# Shaping an antibody against a polyhydroxyalkanoic acid system protein

The binder covers a surface where a helix, carrying both leucines and charged side chains, runs through a short loop into neighbouring strands. This surface belongs to a polyhydroxyalkanoic acid system protein from Pseudomonadota, and the binder is an antibody Fv. All structures and outcomes here are computed, not measured.

Target sequence: MSIEQTTINLGDEYDNALRDALRAVLLNNKAMGVDTSWGIGGSQEIAMSKVRLGDGLITIESETYIGLTISGPKQIVEKLAEEVRKELNPSSD

Starting design: VH: QVQLQQSGPRLVRPSQTLSLTCAISGDSVNKPFTDRSWIRQSPSRGLEWLGRTVYFFFPINDYAVSVKSRITVNPDTSRNQFTLQLNSVTPEDTALYYCARDEPSSSGYYLAYWGQGTLVTVSS VL: QSALTQPASVSGSPGQSITISCTGTSSNIGRRNYLSWYQQHPDKAPKVLLYDVSKRPSGVSSRFSGSKSGNTASLTISGLQAEDQADYHCSSLGRGFRTVFGGGTKLTVL

This is the structural model for those sequences.
């Protein structure tokens, strides 16, 4: 049985509240950084990080005019996306 | 064993820029999520975190509100170092300055490694 | 004025247990578990004792334990020894991932 992969666009790559929410979610889940790369090409920037959460590997990309995306095993990526939404709306306790 | 070694001047005149360097040794690999921070300590204010540089999914600098307009923390990955620049210093910036680093790839967020401290005096 | 409030001093005799408090807000202590404790001997850099409220790094004695209730965290040192005489600082992450420290507590072992 193969592990289904997905990609979710979380929003605008320059949205500071979104960036902070993703950072908090990664810290809360004890994410371990595996690899990073960062580049500037003309008027565009792209950054990529690979992080490990337990047995899953997640790719995070930030690209000018594209946004902030997370990719990896569907169950993990969907869970992280929901946690980011909750972090952006903390009064929904 | 990870060790942090500080260098920089011990006397700085008011209005000048305070510059300190922290060299990291014993680290096997530059890892993502590594917090590289500057902290200072004085009798009147105790420990005061000033700022950090960290690479999460992009380069991040966080700065204490009290110094945000005057501070820069820069990584130098090729020399396994990071620096503090604090502009427009006054005698109130006199303190014992520490660099510190977290334990990357582990279970929590804390400053695991500290430099030896550099006492900086800001005086005419 | 520190973002986290600690007593200025505490004292105890060898063999006793003591507790040092650290009070903050819901945003830096109550709702988050980023709280850490540092021990600092004179003329030395701080050394981490606890992180994530109650976890000990390798090599830290089990005599040091931590807890929190509401917006107050506590460091408990059991079986006090002369070498425990030091300053103790709590720390957490505040808004914007800014690190904050308590004002520090001087522990005197009588």
């Amino acid at each position: 049985m193969s592990i289904e992969q997905t990609t979710i666009n979380l929003g605008d790559e320059y949205d500071n509240a979104l960036r902070d929410a993703l950072r908090a979610v990664l810290l809360n889940n004890k994410a371990m950084g595996v690899d990073t790369s960062w580049g500037i090409g003309g008027s565009q920037e792209i950054a990529m990080s690979k992080v490990r959460l337990g047995d899953g590997l997640i790719t995070i990309e930030s690209e000018t005019y594209i946004g902030l995306t997370i990719s990896g095993p569907k169950q993990i990526v969907e869970k992280l996306a929901e946690e980011v939404r909750k972090e952006l709306n903390p009064s929904s306790d | 064993q990870v060790q942090l070694q500080q260098s920089g001047p011990r006397l700085v005149r008011p209005s000048q820029t305070l510059s300190l360097t922290c060299a990291i040794s014993g680290d096997s690999v530059n890892k993502p999520f590594t917090d590289r921070s500057w902290i200072r300590q004085s009798p009147s204010r105790g420990l005061e975190w000033l700022g950090r540089t960290v690479y999460f999914f992009f380069p991040i600098n966080d700065y204490a509100v009290s110094v945000k307009s005057r501070i820069t923390v820069n990584p130098d990955t090729s020399r396994n170092q990071f620096t503090l620049q604090l502009n427009s210093v006054t005698p109130e910036d006199t303190a014992l300055y520490y660099c510190a680093r977290d334990e990357p790839s582990s279970s929590g967020y804390y400053l695991a490694y500290w430099g030896q401290g550099t006492l900086v005096t800001v005086s005419s | 004025q520190s973002a986290l409030t600690q007593p200025a001093s505490v004292s105890g005799s060898p063999g006793q247990s003591i507790t040092i408090s650290c009070t903050g807000t819901s945003s830096n202590i109550g709702r988050r578990n980023y709280l850490s404790w540092y021990q600092q001997h004179p003329d030395k850099a701080p050394k981490v004792l606890l992180y994530d409220v109650s976890k000990r790094p390798s090599g830290v004695s089990s005599r040091f334990s931590g807890s929190k209730s509401g917006n107050t965290a506590s460091l408990t040192i059991s079986g006090l020894q002369a070498e425990d005489q030091a300053d103790y600082h709590c720390s957490s992450l505040g808004r914007g991932f800014r690190t904050v420290f308590g004002g520090g507590t001087k522990l005197t072992v009588l």

Binder residues are marked HC (heavy chain) or LC (light chain); unmarked residues are the target's. Numbering is sequential along each chain. Each trial is compared with the working design, the best so far.

## Trial 1

Q: What do HC F33M and HC F58Y do together?

A: Predicted affinity decreases, so the starting design stays. HC F33 in CDR-H1 originally rests against A31, G33 and V51, and HC F58 in CDR-H2 against R19. The variant cannot be placed reliably, and neither mutation can be blamed individually.

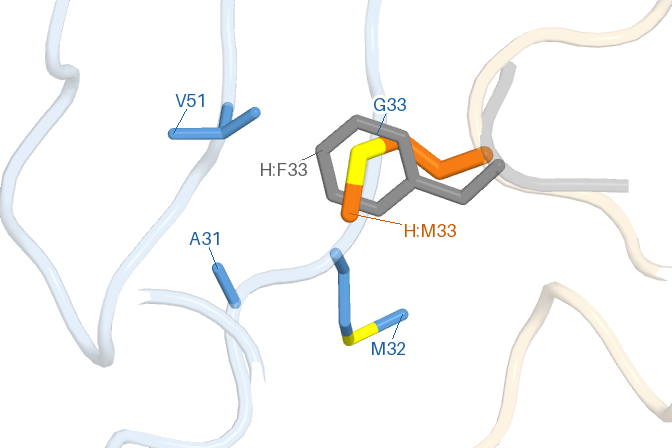
HC F33M, with the old side chain gray, the new one orange, and target A31, G33 and V51 blue. Each close-up shows one of several predicted models, with close polar atoms joined by dashes; the discussion ignores those that don't recur across predictions.

## Trial 2

Q: How does LC F97L fare in CDR-L3?

A: It underperforms in silico and is dropped. The phenylalanine lies across helix residues D20, R23, A24 and L27. Leucine may cover this patch less well, though the variant yields no dependable structure to check.

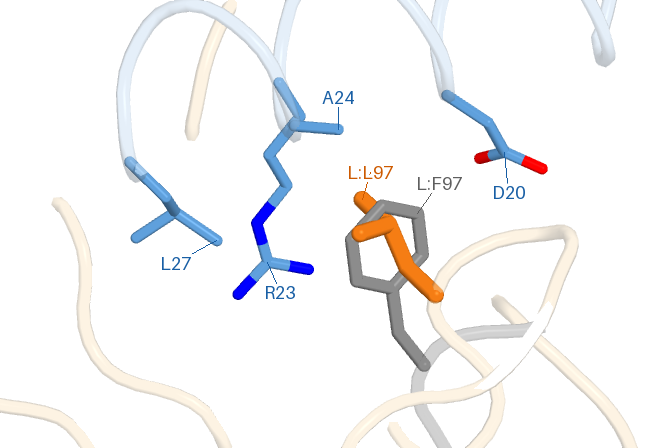
LC F97L beside target D20, R23, A24 and L27.

## Trial 3

Q: What follows from adding a hydroxyl in CDR-H2 with HC F57Y?

A: The mutation is predicted to be tolerated, but is not adopted. The ring keeps L22 and I60 and trades L26 for L68, plausibly an even exchange of hydrophobic contacts.

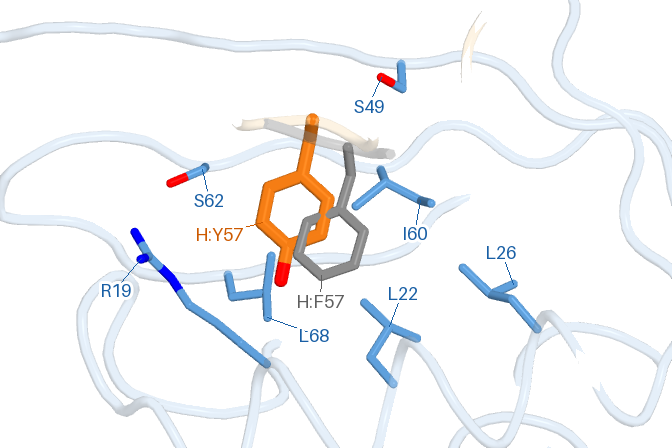
HC F57Y among target L22, L26, I60 and L68.

## Trial 4

Q: And proline at the same position, HC F57P?

A: Predicted affinity increases, and this becomes the working design. Proline gives up L22 and I60, keeps L26, and gains a backbone hydrogen bond to S49. HC F33 picks up V34, D35 and T36, while the contacts of HC P32 with G33, HC F56 with R23 and HC F58 with R19 disappear. Proline's restricted backbone may set the loop in a shape that suits the strands.

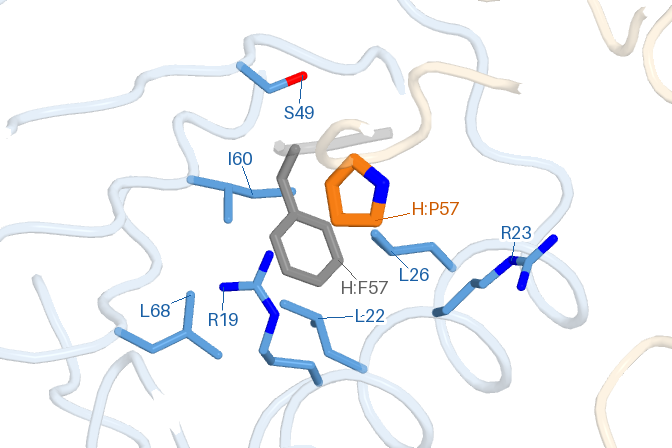
HC F57P near target L22, L26, S49 and I60.

## Trial 5

Q: What does LC R31Y do in CDR-L1?

A: The modelled interaction gets stronger, and the mutation is kept. Arginine has no stable target partner, and tyrosine only grazes E87. The binder shifts, however: HC N30 meets T36 and HC P32 meets G33 and V34, while HC F33 leaves G33, V34 and D35. The benefit may come from this repositioning.

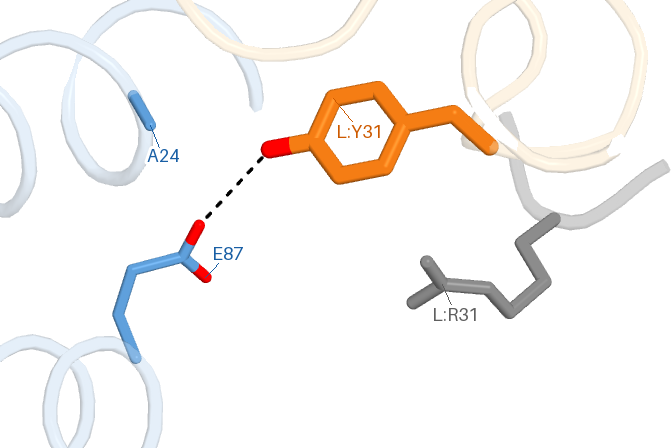
LC R31Y near target A24 and E87, with the old binder superimposed on the new pose.

## Trial 6

Q: What happens when HC R36W is paired with LC R32K?

A: The pair outperforms the working design in silico, and both are carried forward. Neither side chain at HC 36, in CDR-H1, holds a target contact, and the CDR-L1 lysine loses the arginine's salt bridge to E87. HC N30 replaces packing against T36 with a backbone hydrogen bond, and HC F58 leaves I46. These contacts do not readily explain the gain.

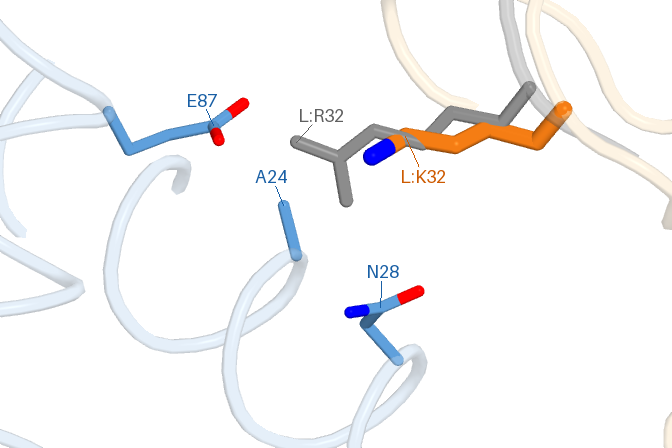
LC R32K near target A24, N28 and E87.

## Trial 7

Q: How does CDR-H3 respond to HC P104V?

A: Predicted affinity is about unchanged, and proline stays. Proline brushes M32; valine also reaches L27 and A31, but apparently too lightly to matter.

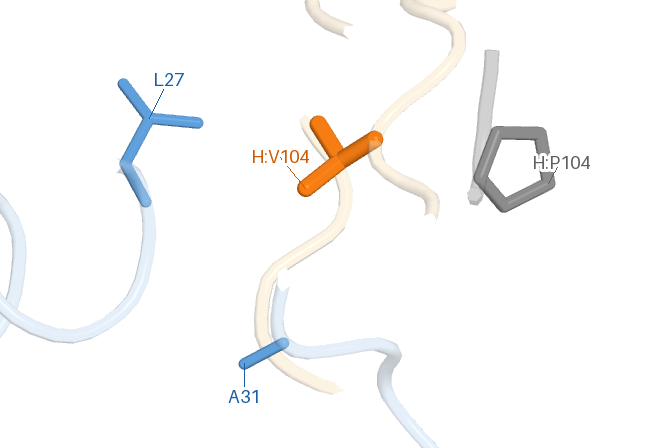
HC P104V near target L27 and A31, with the old binder superimposed on the new pose.

## Trial 8

Q: What is the effect of HC P32R in CDR-H1?

A: It is predicted to be severely damaging and is rejected. Proline sits against G33, V34, D35 and S49, whereas arginine packs only against T36. HC F33 gains G33 and V51 but loses R23, HC F56 loses R19, and HC N30 loses its hydrogen bond. A long, charged side chain probably cannot fit where the compact ring does.

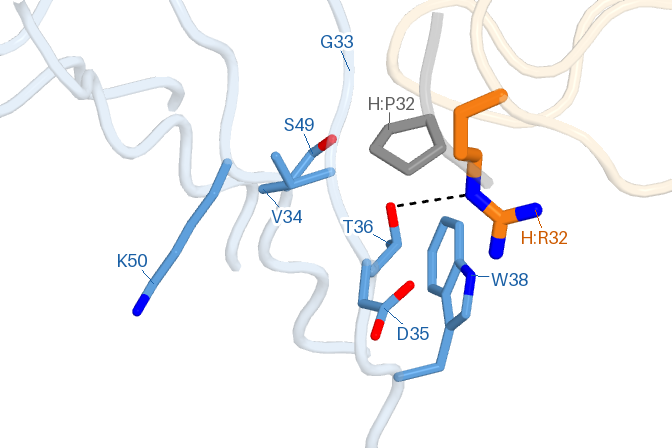
HC P32R beside target G33, V34, D35, T36 and S49.

## Trial 9

Q: What about shortening the neighbouring side chain with HC K31A?

A: The modelled interaction gets weaker, so lysine stays. Alanine loses the contact with G33, suggesting that lysine's reach is useful. The HC N30 hydrogen bond also goes, and HC D62 approaches D20, where the negative charges may repel.

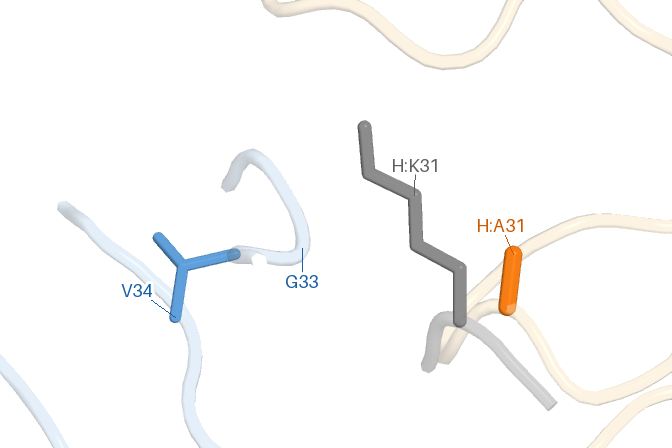
HC K31A near target G33 and V34.

## Trial 10

Q: How do HC K31E and HC R52Y fare together?

A: Predicted affinity decreases sharply, and both are discarded. In CDR-H2, tyrosine removes a positive charge near R23 and hydrogen-bonds to D20 and R23. HC D35 gains a salt bridge to R23, and LC F97 gains L27. However, HC E31 loses G33, HC P32 leaves S49, HC I60 leaves R23, and the HC N30 hydrogen bond breaks. The losses seem to outweigh the new bonds, though the mutations' effects cannot be separated.

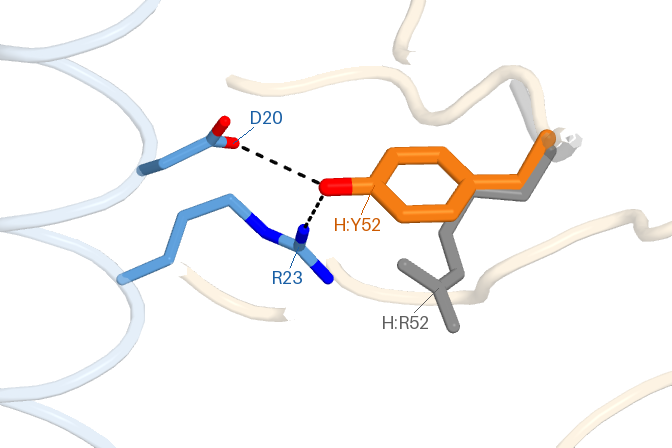
HC R52Y beside target D20 and R23, with the old binder superimposed on the new pose.

## Trial 11

Q: What comes of the larger side chains in HC V54Y plus HC S105R?

A: The variant underperforms by a wide margin in silico and is set aside. The CDR-H2 tyrosine turns a light touch on R23 into packing. The CDR-H3 arginine settles against M32, where serine skims K30, A31 and M32. HC D35 gains a salt bridge to R23, but HC I60 leaves R23 and LC D52 loses its salt bridge to K30. The added bulk may displace more useful contacts.

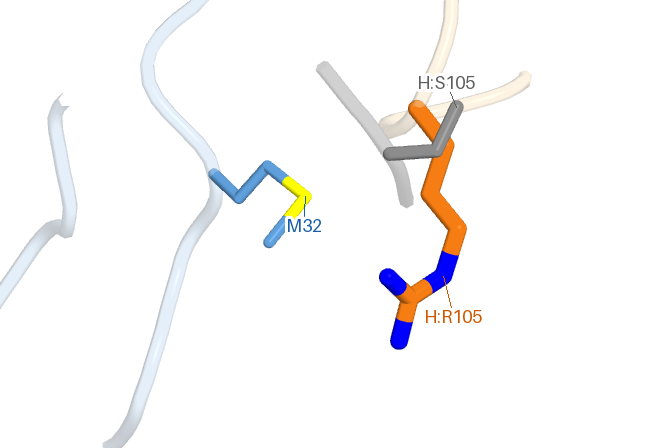
HC S105R beside target M32.

## Trial 12

Q: What does an extra methyl group do in HC S107T?

A: The modelled interaction holds about level, and serine stays. Both side chains merely graze K30 from CDR-H3.

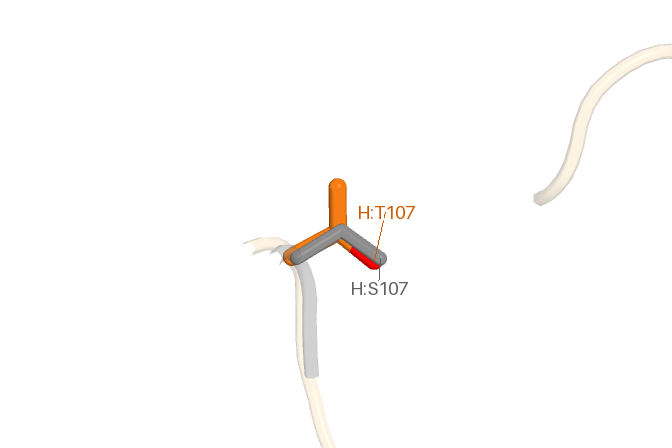
HC S107T, with no target residue close enough to draw.

## Trial 13

Q: How does HC N30S affect CDR-H1?

A: It is predicted to be tolerated, and the working design is unchanged. The backbone hydrogen bond to T36 gives way to a faint contact. That bond therefore seems dispensable, and its loss alone is unlikely to explain trials 8 to 10.

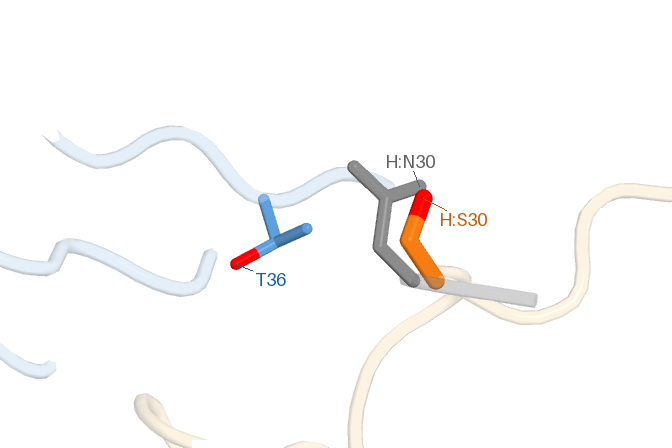
HC N30S beside target T36.

## Trial 14

Q: What if the reversion HC P57F accompanies LC F97Q?

A: The modelled interaction gets much weaker, and neither is kept. In the working design, HC P57 lies against A47, M48, S49 and S62, and LC F97 against D20, R23 and A24. The variant's placement is uncertain. Trials 2 and 4 suggest that both mutations could contribute.

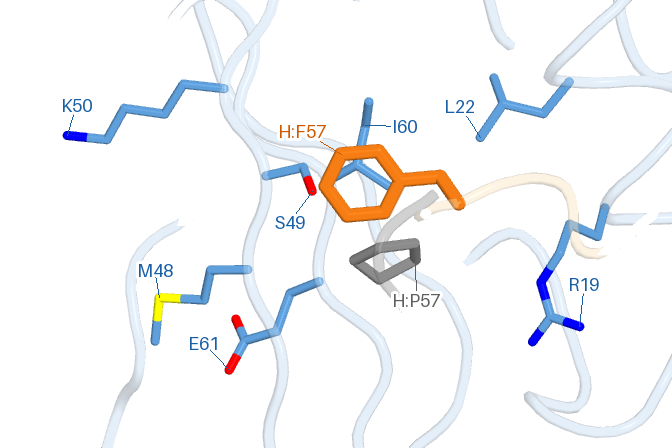
HC P57F near target M48, S49 and I60, with the variant superimposed on the earlier pose.

## Trial 15

Q: What does HC S106M change in CDR-H3?

A: Predicted affinity stays much the same, so it is not adopted. Serine brushes K30, and methionine adds only a glancing contact with G54, probably burying little of its hydrophobic surface.

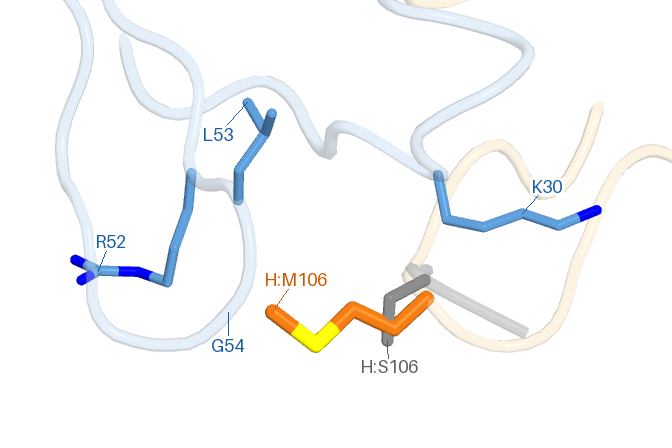
HC S106M near target K30 and G54.

## Trial 16

Q: How does a hydrophobic replacement, HC P32L, fare?

A: Predicted affinity decreases steeply, and proline remains. Leucine keeps S49 and reaches T36 but loses G33, V34 and D35. HC F33 trades R23 and L27 for V51, HC D62 nears the like-charged D20, and the HC N30 hydrogen bond goes. Taken with trial 8, this points to proline's shape and rigidity mattering more than hydrophobicity alone.

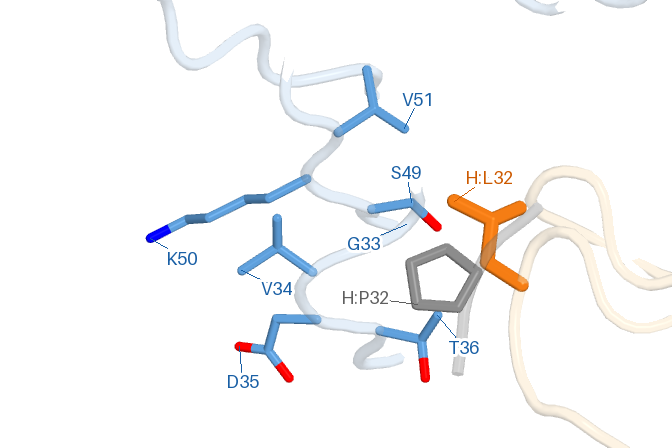
HC P32L beside target G33, V34, D35, T36 and S49.

## Trial 17

Q: What happens when LC K32R restores the original arginine?

A: It performs about equally in silico, and lysine stays. The salt bridge to E87, which lysine lacks, returns without evident benefit. Since either residue serves, the gain in trial 6 probably comes from HC R36W, perhaps through an effect on loop shape.

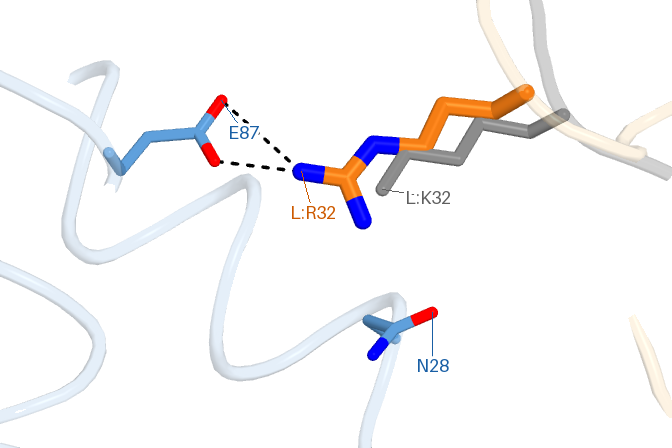
LC K32R near target N28 and E87.

## The resulting design

The best design overall comes from trial 6 and carries HC R36W, HC F57P, LC R31Y and LC R32K. It far outperforms the start in silico, and its interface is predicted with confidence.

Final design: VH: QVQLQQSGPRLVRPSQTLSLTCAISGDSVNKPFTDWSWIRQSPSRGLEWLGRTVYFPFPINDYAVSVKSRITVNPDTSRNQFTLQLNSVTPEDTALYYCARDEPSSSGYYLAYWGQGTLVTVSS VL: QSALTQPASVSGSPGQSITISCTGTSSNIGYKNYLSWYQQHPDKAPKVLLYDVSKRPSGVSSRFSGSKSGNTASLTISGLQAEDQADYHCSSLGRGFRTVFGGGTKLTVL

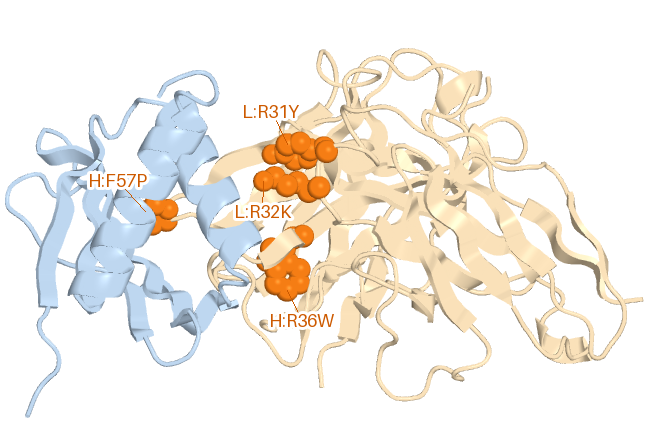
The final complex, with the target pale blue, the binder pale orange, and side chains that differ from the start as orange spheres.

## What this target wants from a binder

Against the strands, the predictions favor compact, rigid residues: proline at HC 32 on G33, V34, D35 and S49, and proline at HC 57 on A47, M48, S49 and S62. They also favor lysine over alanine at HC 31, beside G33.

Along the helix, the favored design uses aromatic rings. HC F33 covers R23, L26 and L27, HC F56 covers R19, L22, R23 and L26, and LC Y34 meets L27 and N28. LC F97 covers D20, R23 and A24, and is the only one of these tested alone. HC I60 adds packing on R19 and R23, while salt bridges join HC D62 to R23 and LC D52 to K30.

The predictions argue against larger side chains at HC 32, removing the ring at LC 97, and combinations that pull HC I60 off R23. Single mutations at the lightly touching CDR-H3 positions offer little, as does the salt bridge to E87. Residues with little direct contact, such as LC Y31 and probably HC W36, can still raise predicted affinity, so judge each mutation by its effect on the whole interface.